Biochemist: The target is the bacterial UPF0310 protein AMK43_10190: MKYWMGTVSKEHVMIGVEGNFCQLCHGKSTPLKRMKKGDILIYYSPKISLNSDVKFQEITAIGKIKDENVYQFQMTENFIPYRRDVDYLKLNGKCTINELRNHPEWIKYAKQLRYGHFEISEDFFRFIYDLMK

The starting binder is an antibody Fv: VH: EVQLVQSGAEVKKPGESLKISCKGSGYNFKFVSTGWVRQMPGKGLEWMGIITVILDLARYSPSFQGQVTISADKSITTAYLQWSSLKASDTAMYYCARNVPVIGLGYWGQGTLVTVSS VL: DIVMTQTPLSSPVTLGQPASISCRSSQSVEDDDGRNFLSWLQQRPGQPPRLLIYDGSKRLSGVPDRFSGSGAGTDFTLKISRVEAEDVGVYYCMQDLKEPFTFGGGTKVEIK

Structure prediction before any mutation:
């Protein structure tokens, strides 16, 4: 079991949560294919929407990769991103950048946010989950 | 088929309120942002703002911040543009358009002509 | 705000001849992934705008192949290889990289 972080706007996280899927790195297949059924995906949202300057800077969802199926979905006539289905957890708490900065590994992960999808430690996952459960 | 259908033309006096509508169909309205664009008579296009429906969050061009209210009702797949007190300078054609990043404004309403005169 | 500057303001052209429209942005509309948040719109007389080109060069389905977009970063061009009567109208470039989204001033294409 591996633990992953995706960098996705709040808007797109909420769309995925409602539809029980994930899209990563602007619809690319590679980040989806390297995850396995049962892996954990955590979303960090730097902004509310892709084109907005309004910061959000919070963990916005946690889910478990449901199966091995990576598929294309036509969202618009000219945008056909790859998707993978996710069982999202119900969350009652909040984890903002202020809480994330309290964890010693955050400095390293903050540098990786620009890549859009990267592996995190179990310890970092549990720190986040304990705040949001 | 993707469609945006706007409310009909309006003739108003300065100081009156107005709310115009834009009904989207043929797509999942709450998963796609809706923008509003003004075109003054004989002039170019001006982006007024956008509503991110799933977040219930409107954002505005600085030129229009505090001048109008953008809202949506997802239950009837409709976006709104609203003035509390119209001015003669609000006389223009107003378009709604579906916004998807990088693609931009791919589908447009037919426009709503607003005429404000005393 | 990203300022979009179009040239020329007017492009009278003989039927069947090419037309070329330039759009220059005050800062890059290209993101870290190389996507260009630049689109071209056509507005025929009395009609709402219509999307032609997105991502700087990608033609929307149903748009004739005589329309082509090129460029990256700050400099973009829309070309019509052979202007037809139905191409008369005003053309706008638009950026949607950063709010507020902004349009060029428009270029009127007309038959002379």
């Amino acid at each position: 079991m591996k633990y992953w972080m995706g960098t996705v706007s709040k808007e797109h996280v909420m769309i995925g949560v409602e539809g029980n899927f994930c899209q990563l790195c602007h619809g690319k297949s590679t980040p989806l294919k390297r995850m396995k059924k049962g892996d954990i995906l955590i979303y960090y949202s730097p902004k509310i929407s892709l084109n907005s300057d309004v910061k959000f800077q919070e963990i916005t969802a946690i889910g478990k990769i449901k199966d091995e199926n990576v598929y294309q979905f036509q969202m618009t006539e000219n945008f056909i991103p790859y998707r993978r289905d996710v069982d999202y957890l119900k969350l009652n708490g909040k984890c903002t950048i202020n809480e994330l900065r309290n964890h010693p590994e955050w400095i390293k992960y903050a540098k990786q946010l620009r890549y859009g999808h990267f592996e995190i430690s179990e310890d970092f996952f549990r720190f986040i989950y304990d705040l949001m459960k | 088929e993707v469609q945006l259908v706007q409310s009909g033309a309006e003739v108003k006096k300065p100081g009156e309120s107005l709310k115009i509508s834009c009904k989207g169909s043929g797509y999942n309205f709450k998963f796609v942002s809706t923008g509003w664009v003004r075109q003054m008579p004989g002039k170019g296009l001006e982006w007024m703002g956008i509503i991110t429906v799933i977040l219930d969050l409107a954002r505005y061009s600085p030129s229009f911040q505090g001048q109008v209210t953008i809202s949506a009702d997802k239950s009837i797949t409709t976006a709104y543009l609203q003035w509390s007190s119209l001015k003669a300078s609000d006389t223009a054609m107003y378009y709604c358009a579906r916004n998807v990043p990088v693609i931009g404004l791919g589908y447009w309403g037919q426009g709503t002509l607003v005429t404000v005169s005393s | 705000d990203i300022v979009m500057t179009q040239t020329p303001l007017s492009s009278p052209v003989t039927l069947g001849q090419p037309a070329s429209i330039s759009c220059r942005s005050s800062q890059s509309v290209e993101d870290d992934d190389g996507r260009n948040f630049l689109s071209w719109l056509q507005q025929r007389p009395g009609q709402p705008p219509r999307l032609l080109i997105y991502d700087g060069s990608k033609r929307l389905s149903g748009v004739p192949d005589r329309f082509s977009g090129s460029g990256a970063g700050t400099d973009f061009t829309l070309k019509i290889s052979r202007v037809e009567a139905e191409d008369v109208g005003v053309y706008y470039c638009m950026q949607d990289l950063k709010e507020p989204f902004t349009f060029g001033g428009g270029t009127k294409v007309e038959i002379k």

Where do they meet?

Structural biologist: At a helical stretch of the target from Lys10 to Gly19, and at loops around His26, Leu50 and Asn78. Antibody residues are marked HC or LC, for heavy or light chain, and numbered sequentially along each; unmarked residues are the target's. All structures and outcomes here are computed, not measured.

Biochemist: What happens to binding with LC Arg35Leu?

Structural biologist: It is predicted to weaken. In CDR-L1, the arginine lies against His26 and hydrogen-bonds to it. Leucine cannot make that bond, which may matter in this setting, but the variant has no reliable pose to check.

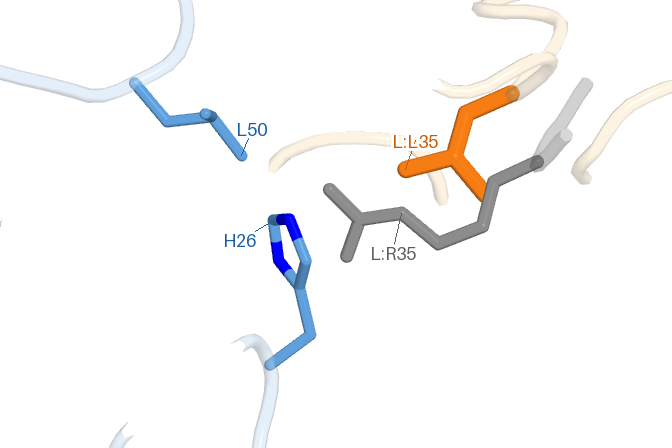
LC Arg35Leu beside target His26 and Leu50, with the old side chain gray, the new one orange and target residues blue. Each close-up shows one of several predicted models, with close polar atoms joined by dashes; the text follows the consensus of the predictions, so the two can differ.

Biochemist: Is HC Arg59Thr worse than the start?

Structural biologist: Yes, far worse in the prediction. This CDR-H2 arginine rests on Ile48 and Ser52. Threonine may be too short to reach them, though its placement is uncertain.

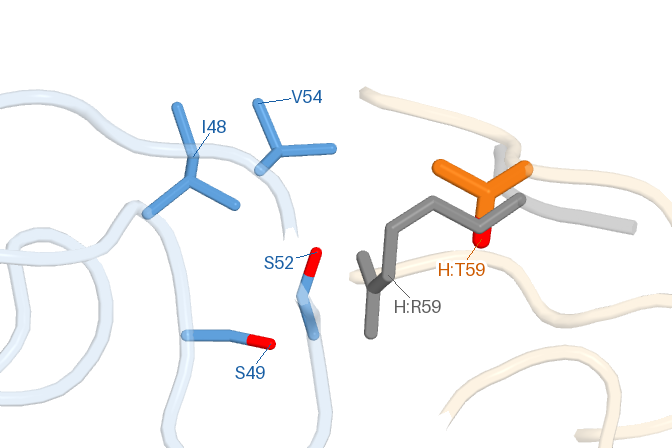
HC Arg59Thr with target Ile48, Ser49, Ser52 and Val54.

Biochemist: Does LC Leu97Met with LC Phe101Glu improve affinity?

Structural biologist: No, predicted affinity drops sharply. In CDR-L3, the leucine only grazes Asn51, while the phenylalanine packs against it. Trading that ring for a charge could be costly, but no dependable structure emerges, and the swaps aren't separated.

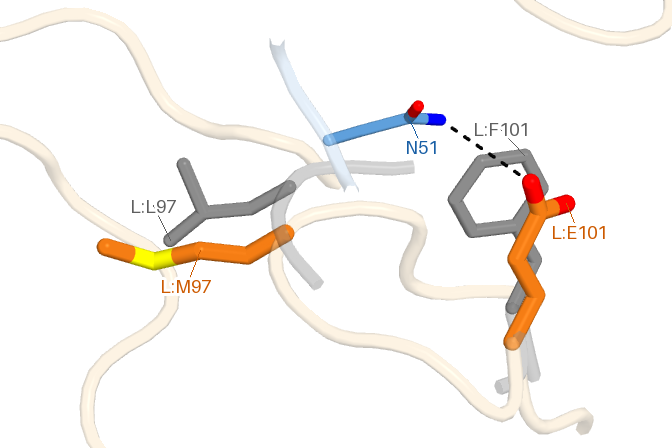
LC Leu97Met and LC Phe101Glu with target Asn51.

Biochemist: If the start acquires HC Thr52Leu and LC Arg35Leu, which way does binding move?

Structural biologist: Probably nowhere; the prediction stays flat. HC Leu52, in CDR-H2, contacts Glu11 as threonine does, while LC Leu35 gives up the hydrogen bond and hardly reaches His26. Since the LC swap alone hurts, the HC swap seems to compensate. Neither is carried forward here.

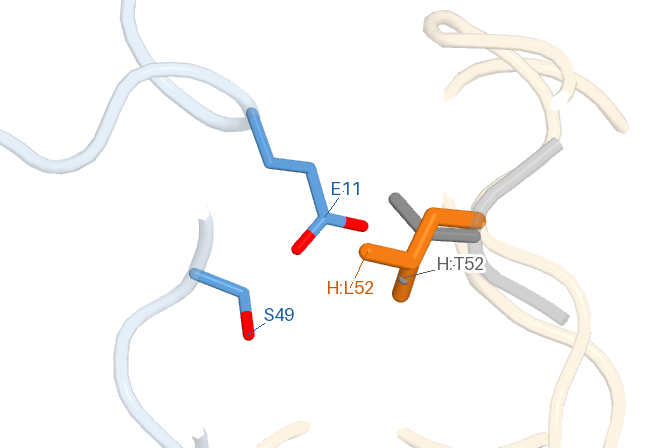
HC Thr52Leu with target Glu11 and Ser49.

Biochemist: Do HC Arg59Tyr and LC Leu97Ser weaken or strengthen the grip?

Structural biologist: They greatly weaken the modelled grip, leaving no trustworthy pose. Both replacements of HC Arg59 fare badly, suggesting that its long, charged side chain suits the loop around Ser52, though shrinking LC Leu97 beside Asn51 may contribute.

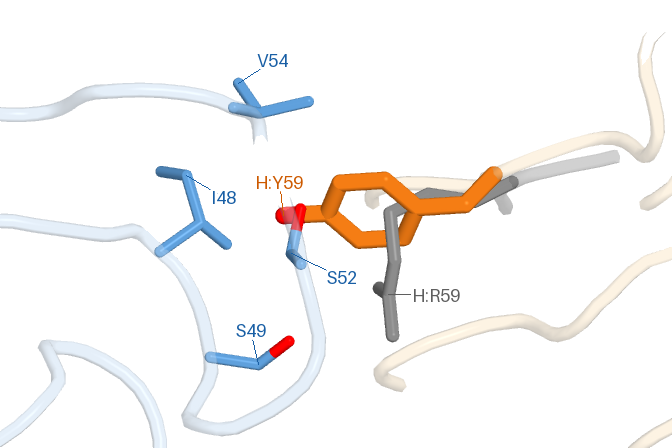
HC Arg59Tyr with target Ile48, Ser49, Ser52 and Val54.

Biochemist: True or false: HC Phe31Asn with HC Pro101Asp makes a weaker binder.

Structural biologist: True, as predicted, so the start stays. The CDR-H1 phenylalanine covers Ile15 and Glu18, and the CDR-H3 proline meets Leu50 and Asn51. Polar replacements plausibly suit these partly greasy surfaces less well, but the new contacts are unresolved.

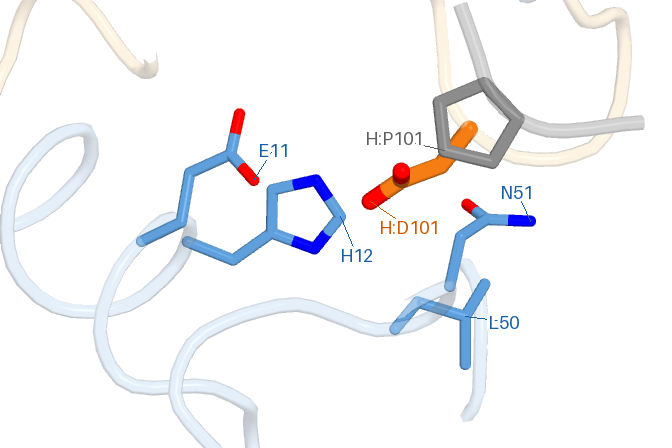
HC Pro101Asp with target Glu11, His12, Leu50 and Asn51.

Biochemist: What happens with HC Thr52Leu and HC Val102Tyr?

Structural biologist: Predicted binding improves, making this the best design so far. The CDR-H3 valine has no steady contact, whereas tyrosine hydrogen-bonds to His26 and packs against His26, Leu50 and Phe79. HC Leu52 keeps Glu11 and adds Ser49. Some contacts elsewhere are lost, including HC Pro101 with Leu50. The ring seems to bridge the target's loops, though both swaps may help.

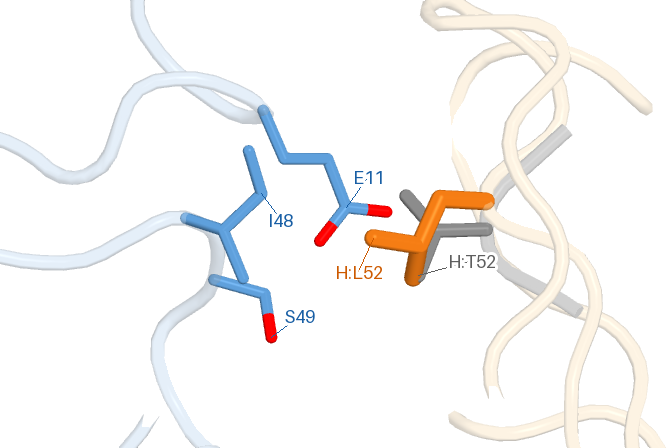
HC Thr52Leu with target Glu11, Ile48 and Ser49.

Biochemist: Is a variant with HC Ile54Val and HC Tyr102Arg worse than that design?

Structural biologist: Yes, it is computed to be worse. The shorter valine in CDR-H2 loses Glu18. Arginine still bonds to His26 but leaves Leu50 and Phe79, and LC Asp33 loses its own bond to His26. Reduced packing is a likely cost.

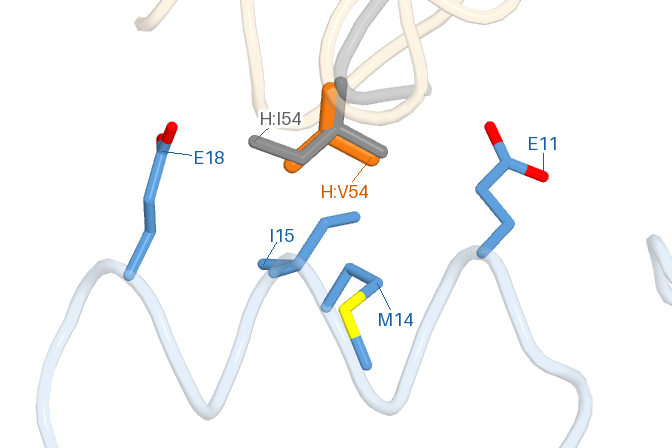
HC Ile54Val with target Glu11, Met14, Ile15 and Glu18.

Biochemist: Does HC Tyr102Asn with LC Phe101Met improve affinity?

Structural biologist: No, expected affinity falls, so both rings stay. Asparagine retains only Phe79, methionine makes no steady contact with Asn51, and the LC Asp33 bond to His26 disappears again. Losing either ring could be responsible.

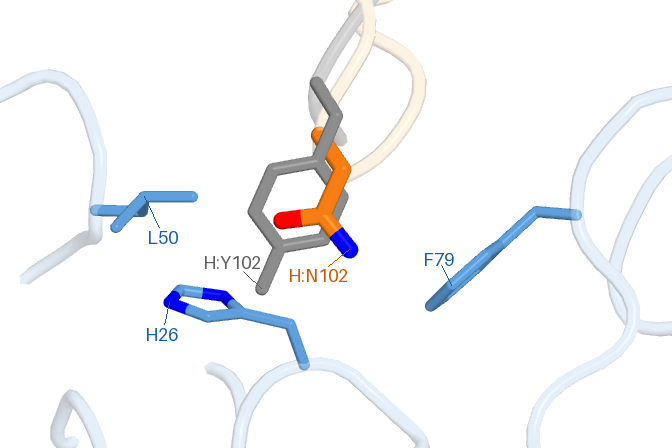
HC Tyr102Asn with target His26, Leu50 and Phe79.

Biochemist: Suppose the best design so far acquires HC Val32Phe. Where does binding go?

Structural biologist: Steeply upward in the prediction, and the swap is kept. In CDR-H1, valine just brushes Thr76; phenylalanine settles against both Met75 and Thr76, probably filling space that valine leaves open. HC Val100 also gains Phe79, and LC Tyr54 gains Asn78. This single swap earns the credit, despite losing the salt bridge between HC Arg98 and Glu77.

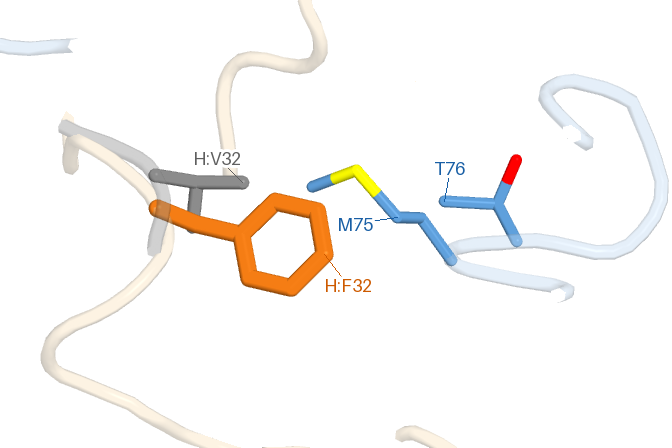
HC Val32Phe with target Met75 and Thr76.

Biochemist: Do LC Phe37Pro and LC Phe101Tyr loosen or tighten the grip?

Structural biologist: Neither; the modelled grip is essentially unchanged, and they aren't kept. Proline in CDR-L1 gives up Leu50. Tyrosine stays against Asn51 and adds a hydrogen bond to its backbone, while LC Glu99 loses one there. Gains and losses may cancel.

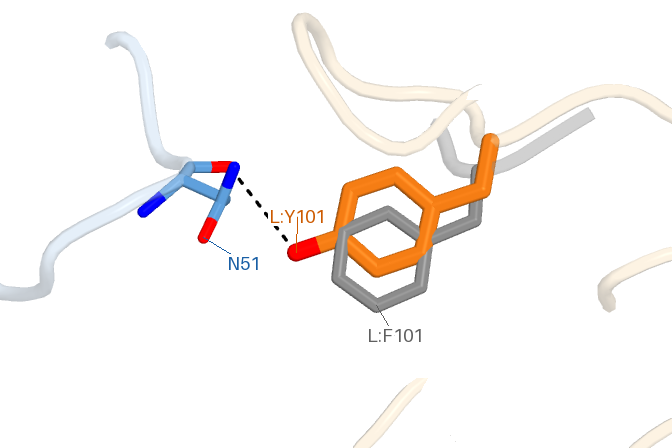
LC Phe101Tyr with target Asn51.

Biochemist: True or false: HC Phe31Val with LC Lys98Thr weakens binding.

Structural biologist: False; predicted binding barely shifts, and the design stays as it is. Valine loses Glu18 but holds Ile15, so a smaller hydrophobic group may suffice. At LC 98 in CDR-L3, either side chain merely skims Asn51 and Asp53.

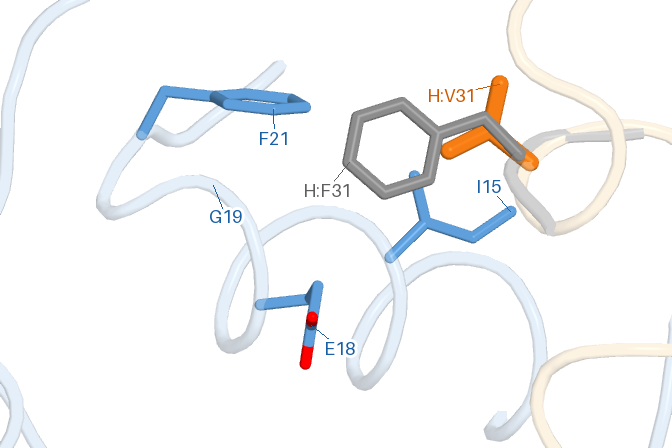
HC Phe31Val with target Ile15, Glu18, Gly19 and Phe21.

Biochemist: What happens if we go with HC Phe31Tyr and HC Ile54Phe?

Structural biologist: Computed binding gets much weaker. Tyrosine keeps Ile15 and hydrogen-bonds to Glu18, but HC Phe54 loses Glu11. HC Lys30 also stops packing against Glu18, and the LC Glu99 backbone bond to Asn51 goes. Extra bulk along the helix may disturb the fit, though neither swap can be singled out.

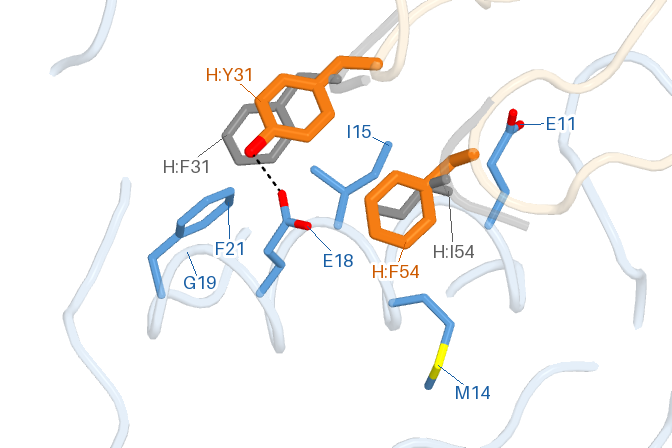
HC Ile54Phe and HC Phe31Tyr with target Glu11, Met14, Ile15 and Glu18.

Biochemist: Is LC Arg35Leu with LC Asp96Ser worse than the best design so far?

Structural biologist: No, it is predicted to be better, and both are kept. Here LC Arg35 touches His26 without a hydrogen bond, so leucine, which preserves that contact, may have less to lose than before. In CDR-L3, serine retains aspartate's backbone bond to Asn51. These unchanged contacts don't explain the gain.

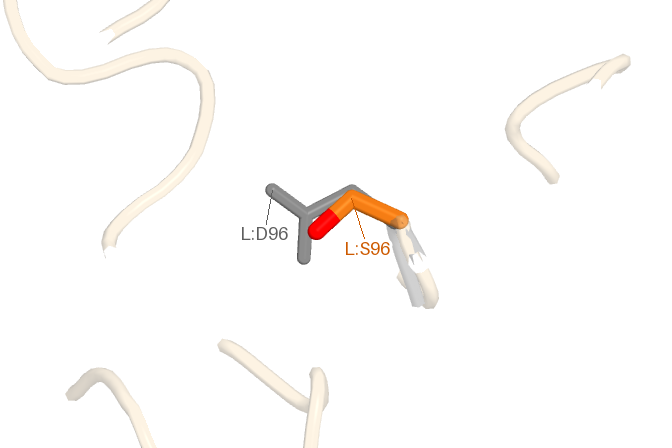
A close-up of LC Asp96Ser.

Biochemist: Does HC Tyr102His improve affinity?

Structural biologist: No, predicted affinity drops a long way. Histidine keeps Phe79 but loses Leu50 and both the packing and hydrogen bond with His26. HC Val100 and HC Pro101 also come away from Phe79. The smaller ring apparently cannot span these loops as tyrosine does.

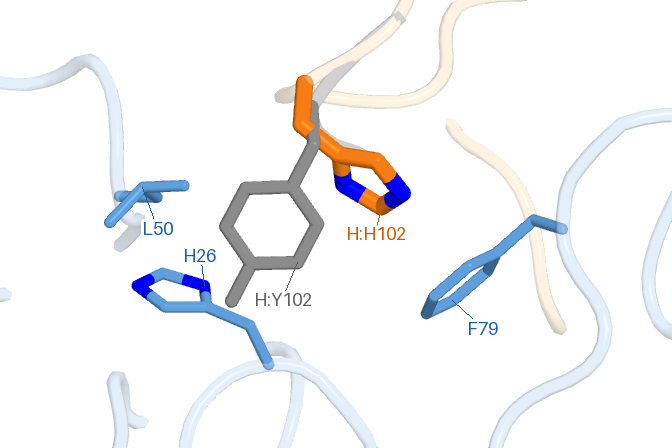
HC Tyr102His with target His26, Leu50 and Phe79.

Biochemist: Which design comes out best overall?

Structural biologist: The one carrying HC Val32Phe, HC Thr52Leu, HC Val102Tyr, LC Arg35Leu and LC Asp96Ser. It is predicted to bind far better than the start, with a confidently modelled interface: VH: EVQLVQSGAEVKKPGESLKISCKGSGYNFKFFSTGWVRQMPGKGLEWMGIILVILDLARYSPSFQGQVTISADKSITTAYLQWSSLKASDTAMYYCARNVPYIGLGYWGQGTLVTVSS VL: DIVMTQTPLSSPVTLGQPASISCRSSQSVEDDDGLNFLSWLQQRPGQPPRLLIYDGSKRLSGVPDRFSGSGAGTDFTLKISRVEAEDVGVYYCMQSLKEPFTFGGGTKVEIK

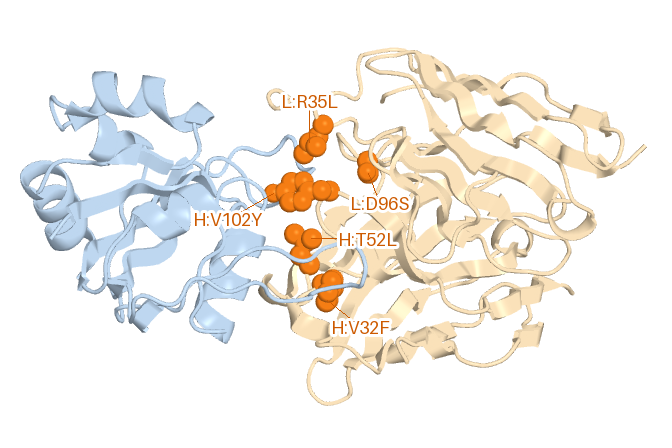
The whole final complex, with the target pale blue, the binder pale orange and side chains that differ from the start as orange spheres.

Biochemist: So what does this target want from a binder?

Structural biologist: The predictions favor aromatic rings reaching its loops: phenylalanine at HC 32 against Met75 and Thr76, and tyrosine at HC 102 across His26, Leu50 and Phe79. They also favor keeping HC Arg59. Paired swaps give more tentative support to aliphatic HC Leu52 and HC Ile54 along the helix, a hydrophobic HC 31 on Ile15, an aromatic LC 101 beside Asn51, and LC Leu35 together with LC Ser96.

They argue against histidine, asparagine or arginine at HC 102, enlarging HC 31 and HC 54 together, and the combinations that put an acid at HC 101 or LC 101. An added hydrogen bond is no guarantee of better predicted binding when the surrounding packing suffers.